Designing a minibinder against a GCN5-related N-acetyltransferase

How does a small helical protein cover a greasy surface that has charges scattered along it? That is the problem posed by this site on a GCN5-related N-acetyltransferase from Cellulomonas. Tryptophans, leucines and an isoleucine project from helices alongside arginines and an aspartate, so groups that favor burial lie close to groups that resist losing their water.

The target sequence is: MAPGPAHRPAPVDRIEWIAAERVGEAADVLAAALADDPGFRHLFPDPRRRGRELRALYRLTLADTLRHGHVLATVQGRAITGVVAVYPPAAYPLTTARWWRLLSPLARLALRTRTHAPGLIRFGDATSAGVPGDAWYVEALGVSPEHQRLGRGRLLMEQVVALVDAAGGLGYLETTKPENVAYYRTLGYEPVREPLPLAPQGPFVHAMARARAAAPCEAARERLVV

The 94-residue starting binder is: MDLLEEAFDLALRGDLAAFRELIEIMLSQEKLSPMIKVVLAALIIYVRRRRKRRGGGGSSSDSEEMDRLYEQMKEILREDVGDEDVEDIFSVFD

Structure prediction before any mutation:
Amino acid sequence: MAPGPAHRPAPVDRIEWIAAERVGEAADVLAAALADDPGFRHLFPDPRRRGRELRALYRLTLADTLRHGHVLATVQGRAITGVVAVYPPAAYPLTTARWWRLLSPLARLALRTRTHAPGLIRFGDATSAGVPGDAWYVEALGVSPEHQRLGRGRLLMEQVVALVDAAGGLGYLETTKPENVAYYRTLGYEPVREPLPLAPQGPFVHAMARARAAAPCEAARERLVV
Amino acid sequence: MDLLEEAFDLALRGDLAAFRELIEIMLSQEKLSPMIKVVLAALIIYVRRRRKRRGGGGSSSDSEEMDRLYEQMKEILREDVGDEDVEDIFSVFD
């Protein structure tokens, strides 16, 4: 049996712009992908509830990203295998009305269940305050655990970088995984400030930016997915 | 000292006077983010509704002060979202 499409993930996986009816599936992928993220382990410390809490969070945030930004996915067959959410300049941070639409369902739930919401709110507020208004902000990136280490995260980020470079834009993202700093450097991102502690002993938020491209070259434009 | 964490604690404990005092301090800050405004609004609505349901009979001074805080919060949000949206926001918890 010859190795199948798994040894060359790009030809099998398509990159798609996600439609609203698939937000739930996309949120499930992000929640599973990010369940072990140090930031989310800190913010959602109960592992029995973390998956459900992350799914609820991403169902709301991806709906906002679809309205005001872009959600791209890698798709194998009909299944979403990876997701990236990106906001163009001026679309982040959210307005008061957008925050209300996002947070009021979660706030009602948190007050009834006595979930520790202040940490999540501090995290969201700190990340919102640090996002440059003129940047393309990668708010979330995740690949399903079953499909990791097959290049899907890189495929998504290469599409994001191509989109940002075609616009001559500044790229920006944050990660709480120190090992991801080296990975994002391979895409041209560099740290822009001291890591922000979420607690005295961590985890830390590493903010990274990618300098504007001068002008898109013909080859870069040919790589763009529309 | 994390003022937001203390605000949640006071709201859940029902310490009305301490809650009101803390929220007034937070609302006087010049650079309230949109996210923090929304969270404070939710806490104010929760405390006000809980008082009406559970005990109605607190001091009339405390009730009047909470009503003033509630109206103050509506005015702050009105600057961000306009009159119609403010009423929608504050009716959601009814």

All structures and binding outcomes here are computed, not measured. Residues numbered 96 or higher belong to the target, while lower numbers, including every edit, belong to the binder. Each variant is built on and compared with the parent, meaning the best design so far.

1. In the starting binder, Asp2 and Glu5 form salt bridges with the target's Arg122, and Leu4 rests against Ile121. Would a variant with p.Asp2Tyr, p.Leu4Arg and p.Glu5Ala be preferred? No, the parent is predicted to bind better. The variant cannot be placed reliably on the target. Removing both acidic partners of Arg122 while adding a positive charge nearby is a plausible cause.

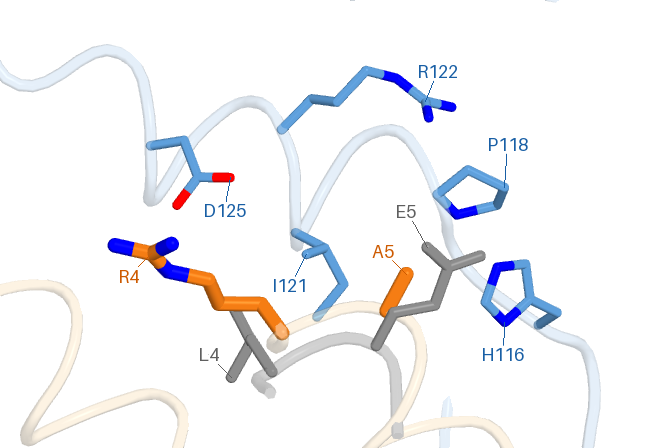
The edits p.Leu4Arg and p.Glu5Ala, with old side chains in gray, new ones in orange, and target residues including Pro118, Ile121 and Arg122 in blue. Only one of the repeated predictions is pictured each time, with dashes for its possible hydrogen bonds; the text follows the consensus of the predictions, so the two can differ.

2. Pro34 and Met35 sit in helix 3, where the proline touches Thr96 and the methionine meets Trp99, Ile121, Gly124 and Asp125. Phe93 in helix 5 contacts Trp100 and Arg108. Is binding preserved, improved or reduced following p.Pro34Leu, p.Met35Ile and p.Phe93Glu? The prediction is reduced binding, with no dependable bound arrangement. Branched isoleucine may lack methionine's reach, and glutamate cannot replace an aromatic surface, but these effects are not separated.

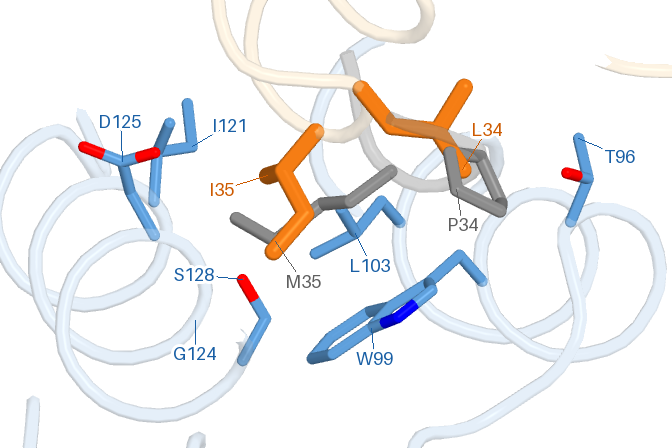
The edits p.Met35Ile and p.Pro34Leu with target residues including Thr96, Trp99 and Ile121.

3. Also in helix 3, Ile36 lies against Asp125 and Tyr46 against Leu111. Do p.Ile36Ala and p.Tyr46Ala bring a gain, a loss or no change? A predicted gain, and both edits are carried forward. The binder shifts, bringing Ala36 onto Ile121 while Ala46 still meets Leu111. Met35 reaches Leu120 and Ala41 reaches Trp100, although Asp2 loses its salt bridge. Smaller side chains may let the helix settle better against the hydrophobic surface.

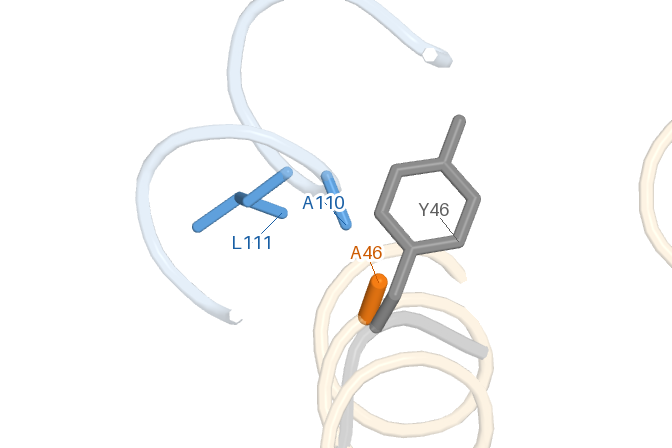
The edit p.Tyr46Ala beside target Ala110 and Leu111, with the old binder laid onto the new pose.

4. Asp9 in helix 1 only grazes His116, in a target loop. Does p.Asp9Arg compromise binding relative to the parent? Yes, predicted binding falls sharply, and no convincing complex emerges. So slight a contact does not explain the loss, though reversing a charge near an arginine-bearing surface could introduce repulsion.

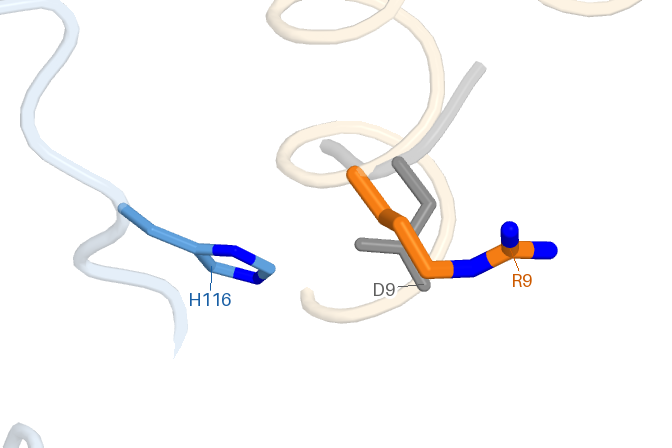
The edit p.Asp9Arg beside target His116, with the variant laid onto the parent's pose.

5. Leu12 in helix 1 touches Arg114, Leu77 in helix 4 touches Trp100, and Ile89 in helix 5 meets Trp100, Arg101 and Leu103. Would p.Leu12Asp, p.Leu77Phe and p.Ile89Phe make a better partner for the target? No, the parent is expected to bind better. Asp12 forms a salt bridge with Arg114 and both phenylalanines reach Trp100, but Ala41 loses Trp100 and Leu103. The rings may crowd helix 3 away, a cost that a new ion pair need not repay.

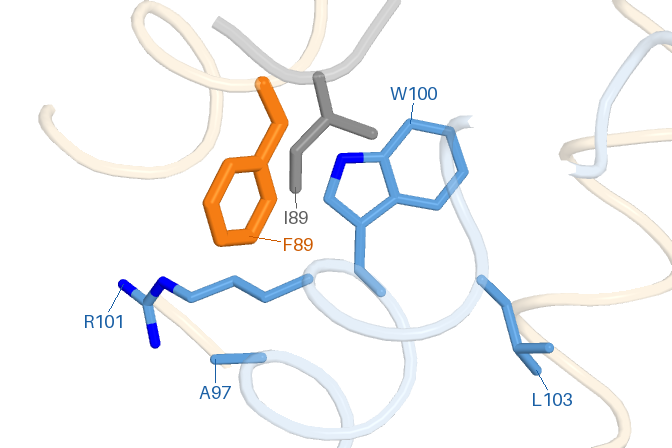
The edit p.Ile89Phe with target Ala97, Trp100, Arg101 and Leu103.

6. Phe8 in helix 1 leans on His116. Along helix 3, Ile45 covers Leu103 and Ala107, and Ala46 meets Leu111. Does binding hold, rise or fall with p.Phe8Tyr, p.Ile45Met and p.Ala46Gly? It is predicted to fall steeply, leaving the binder's placement uncertain. Glycine removes a contacting methyl group and tends to loosen helices, though either of the other edits could contribute.

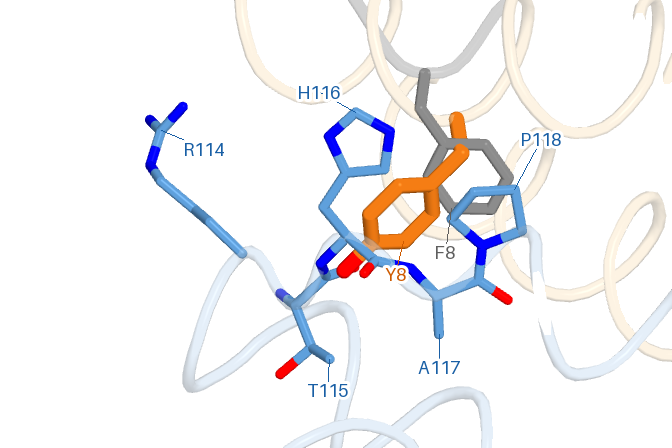
The edit p.Phe8Tyr beside target Arg114 through Pro118, with the variant laid onto the parent's pose.

7. Leu40 in helix 3 has no consistent target contact, while Phe93 now lies across Leu103, Ser104 and Ala107. Gain, loss or no change from p.Leu40Asp and p.Phe93His? A large computed loss, without a trustworthy bound structure. Aspartate may disturb the binder's own fold, and the more polar histidine probably suits this mostly nonpolar patch less well.

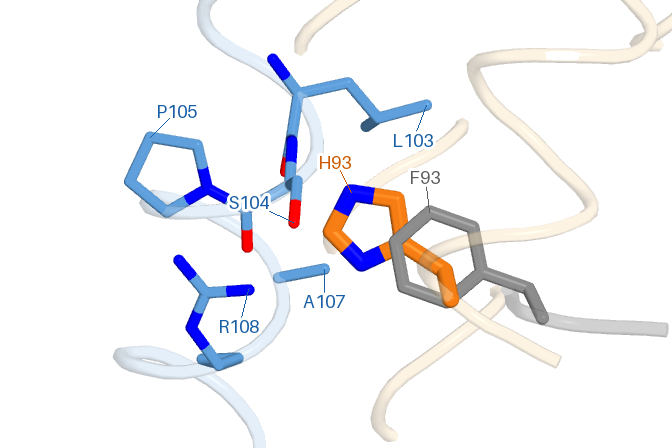
The edit p.Phe93His near target Leu103, Ser104 and Ala107, with the variant laid onto the parent's pose.

8. Lys37 in helix 3 and Ile89 both touch Trp100, and Ile89 also meets Arg101 and Leu103. Do p.Lys37Arg and p.Ile89Phe weaken binding? Yes, the modelled loss is large, and the new contacts cannot be assigned with confidence. Both variants carrying Phe89 have fared poorly, suggesting limited room beside Trp100, but neither tests that edit alone.

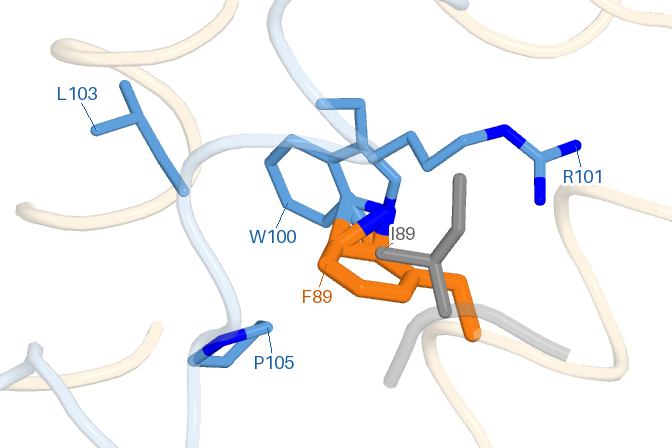
The edit p.Ile89Phe with target Trp100, Arg101, Leu103 and Pro105.

9. Leu77 presses against the target's Trp100 from helix 4. Would a p.Leu77Ala variant be favored over the parent? Yes, it is predicted to bind far better and becomes the new parent. Ala77 still touches Trp100, and Val81 joins it, leaving Thr96. Farther away, Leu43 and Arg50 gain contact with Leu111. Leucine was probably too bulky here, so trimming it lets the surrounding helices fit more closely.

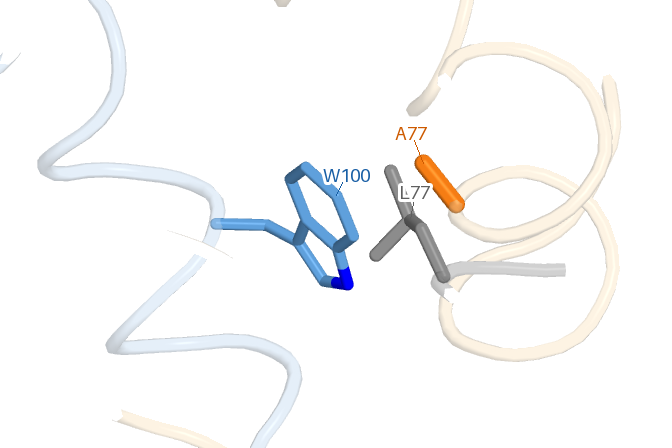
The edit p.Leu77Ala beside target Trp100.

10. Lys37 flanks Trp100, Arg50 in helix 3 now reaches Leu111, and Ile89 spans Trp100, Arg101 and Leu103. Is binding preserved, improved or reduced after p.Lys37Tyr, p.Arg50Gln and p.Ile89Val? Greatly reduced, according to the prediction. Val89 keeps the same partners, but Tyr37 and Gln50 only brush theirs, and Leu12 and Leu43 lose Leu111. Looser packing at both ends of the hydrophobic patch may be responsible.

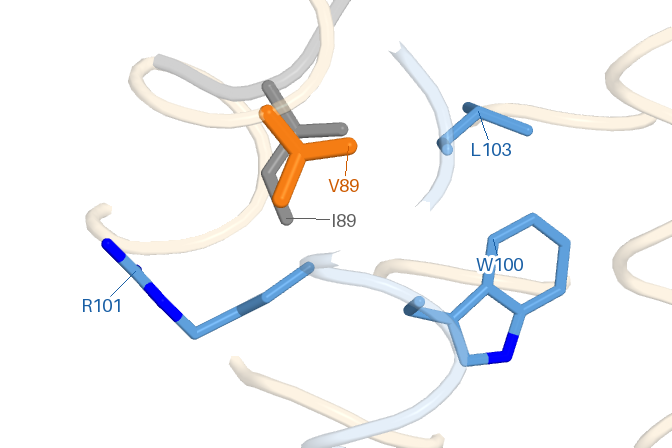
The edit p.Ile89Val with target Trp100, Arg101 and Leu103.

11. Phe8 now makes just a glancing contact with Ala110, while Asp85 in helix 5 forms a salt bridge with Arg101. Is there a gain, a loss or no change from p.Phe8Gln and p.Asp85Gln? A predicted loss. Gln8 hydrogen-bonds to the Ala110 backbone and Gln85 to Arg101, but Ser33 loses its hydrogen bond to Asp125, and Leu43 and Arg50 leave Leu111. The new bonds may be poor compensation for the lost charge pairing and packing.

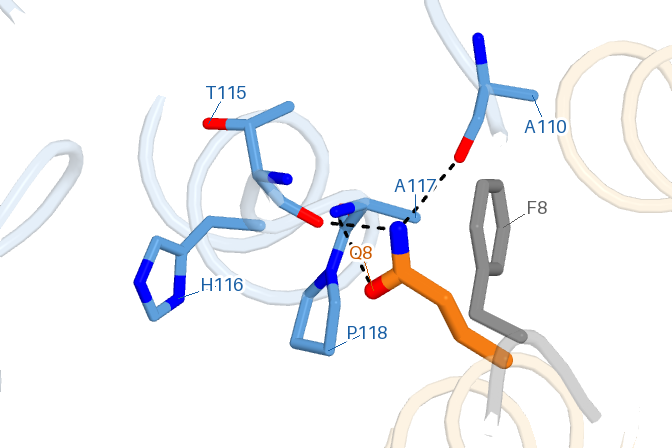
The edit p.Phe8Gln with target residues including Ala110, His116 and Ala117.

12. Arg50 lies against the target's Leu111. Does p.Arg50Glu compromise binding? Yes, computed binding is weaker. Glu50 scarcely reaches Leu111, Leu12 and Leu43 lose it, and the salt bridge from Glu5 to Arg122 disappears. New contacts from Arg49 to Leu111 and Met1 to Pro118 apparently do not compensate. Arginine's longer chain may simply offer the leucine more surface than glutamate does.

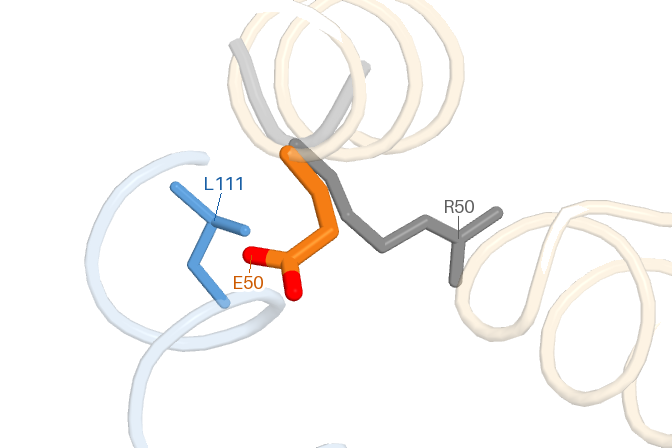
The edit p.Arg50Glu beside target Leu111.

13. Glu5 touches Pro118 and pairs with Arg122, while Leu12 rests on Leu111. Would a variant with p.Glu5Asp and p.Leu12Ala be preferred? No, the two are predicted to bind about equally, so the parent stays. Asp5 keeps both of glutamate's interactions, suggesting that the shorter acid is enough. Ala12 makes no lasting contact and other packing around Leu111 thins, perhaps offset by Val38 reaching Leu106.

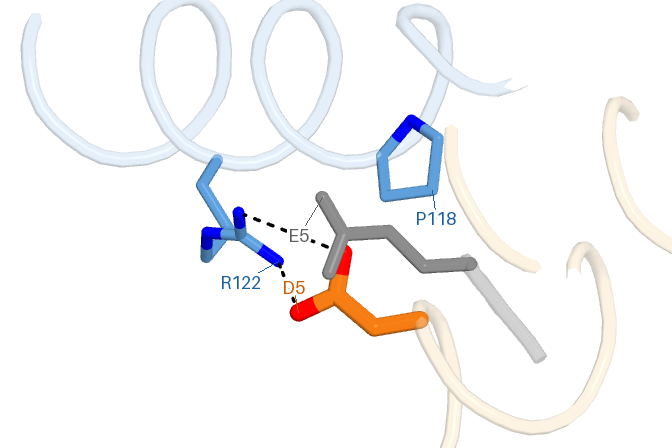
The edit p.Glu5Asp with target Pro118 and Arg122.

14. Val38 in helix 3 sits among Trp99, Trp100 and Leu103, and Phe90 in helix 5 shares the latter two. Do p.Val38Leu and p.Phe90Ala preserve, improve or reduce binding? They reduce predicted binding severely. Leu38 adds Leu102 and Leu106 to its partners, but Ala90 falls out of contact, Pro34 loses Thr96 and Leu43 loses Leu111. The missing ring may leave a gap, or the larger leucine may wedge the surfaces apart.

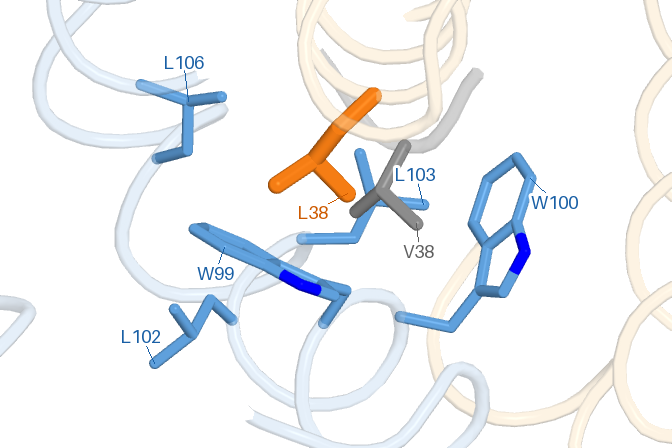
The edit p.Val38Leu with target Trp99, Trp100, Leu102, Leu103 and Leu106.

15. Leu40 still has no regular partner on the target. Gain, loss or no change from p.Leu40Ile? A modelled loss. Ile40 has no regular partner either, while Pro34 gains Trp99 and Ala36 gains Ile121, so the contacts do not explain the result. Isoleucine branches closer to the backbone and may fit the binder's own helical packing less well.

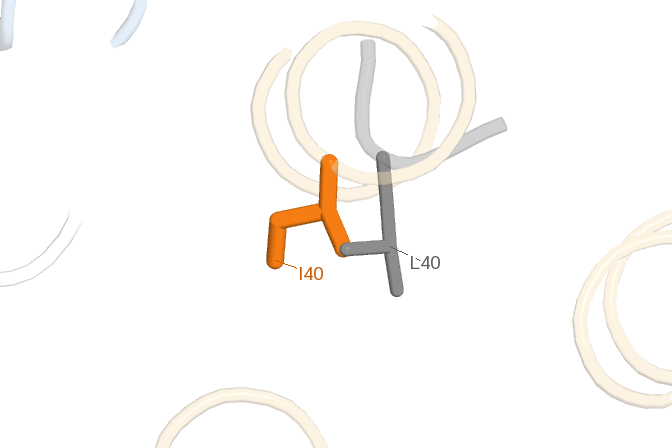
The edit p.Leu40Ile, with no target residue close enough to be drawn.

16. Glu5 contacts Pro118 and Arg122, Phe8 skims Ala110, and Ser91 in helix 5 has no persistent target contact. Do p.Glu5Asp, p.Phe8Ile and p.Ser91Ala compromise binding? No, they are a predicted improvement, and all three are kept. Asp5 lies against Ala117 and Pro118 and hydrogen-bonds to the Ala117 backbone, while Asp2 takes over the Arg122 salt bridge. Ile8 lightly touches Leu111 and Ala117, Leu4 gains Ala117, and Pro34 gains Trp99. Helix 1 may be better seated, and Ala91, still without a steady partner, may stabilize its helix. No single edit can take the credit.

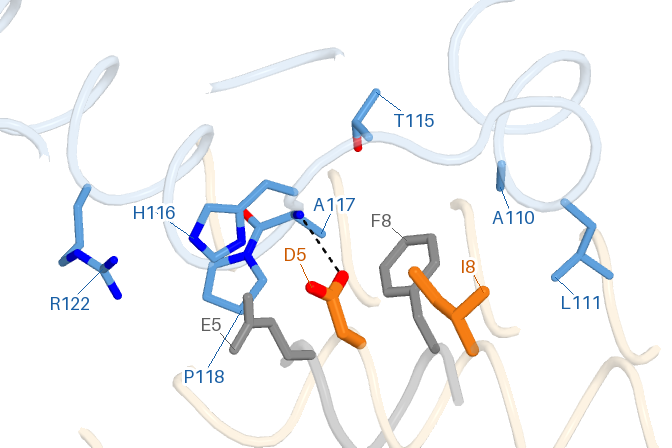
The edits p.Glu5Asp and p.Phe8Ile with target residues including Leu111, Ala117, Pro118 and Arg122.

The best design overall is variant 16, which carries p.Glu5Asp, p.Phe8Ile, p.Ile36Ala, p.Tyr46Ala, p.Leu77Ala and p.Ser91Ala. It is predicted to bind far better than the starting binder, and its interface is modelled with confidence.

Its sequence is: MDLLDEAIDLALRGDLAAFRELIEIMLSQEKLSPMAKVVLAALIIAVRRRRKRRGGGGSSSDSEEMDRLYEQMKEIAREDVGDEDVEDIFAVFD

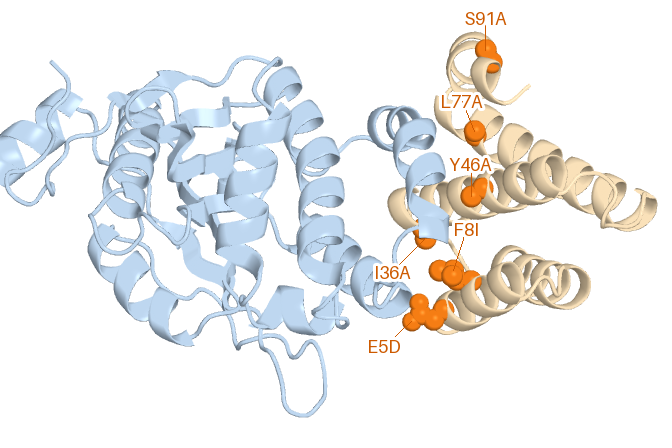
The whole final complex, with the target in pale blue, the binder in pale orange, and side chains that differ from the start as orange spheres.

What does this target want? The predictions favor a close-fitting hydrophobic face. Met35, Val38, Val39, Leu43 and Ile45 in helix 3 cover the target's Trp99, Trp100, Leu103, Leu111 and Ile121, while Ile89, Phe90 and Phe93 gather around Leu103. Small side chains appear to let that face seat properly. The clearest case is alanine at binder position 77, and alanines at 36 and 46 are supported as a pair.

Around this core, the favored design offers acids to the target's arginines, with Asp2 facing Arg122 and Asp85 and Asp88 facing Arg101. Hydrogen bonds link Asp5 to the Ala117 backbone, Ser33 to Asp125, and Asp80 to Trp100.

The predictions argue against reversing the charges of Asp9 or Arg50, and against replacing Leu40. Less directly, combined edits warn against adding bulk around Trp100, removing the phenyl rings at 90 and 93, or leaving Arg122 without an acidic partner. They favor a good fit across the whole face over extra contacts from any one side chain.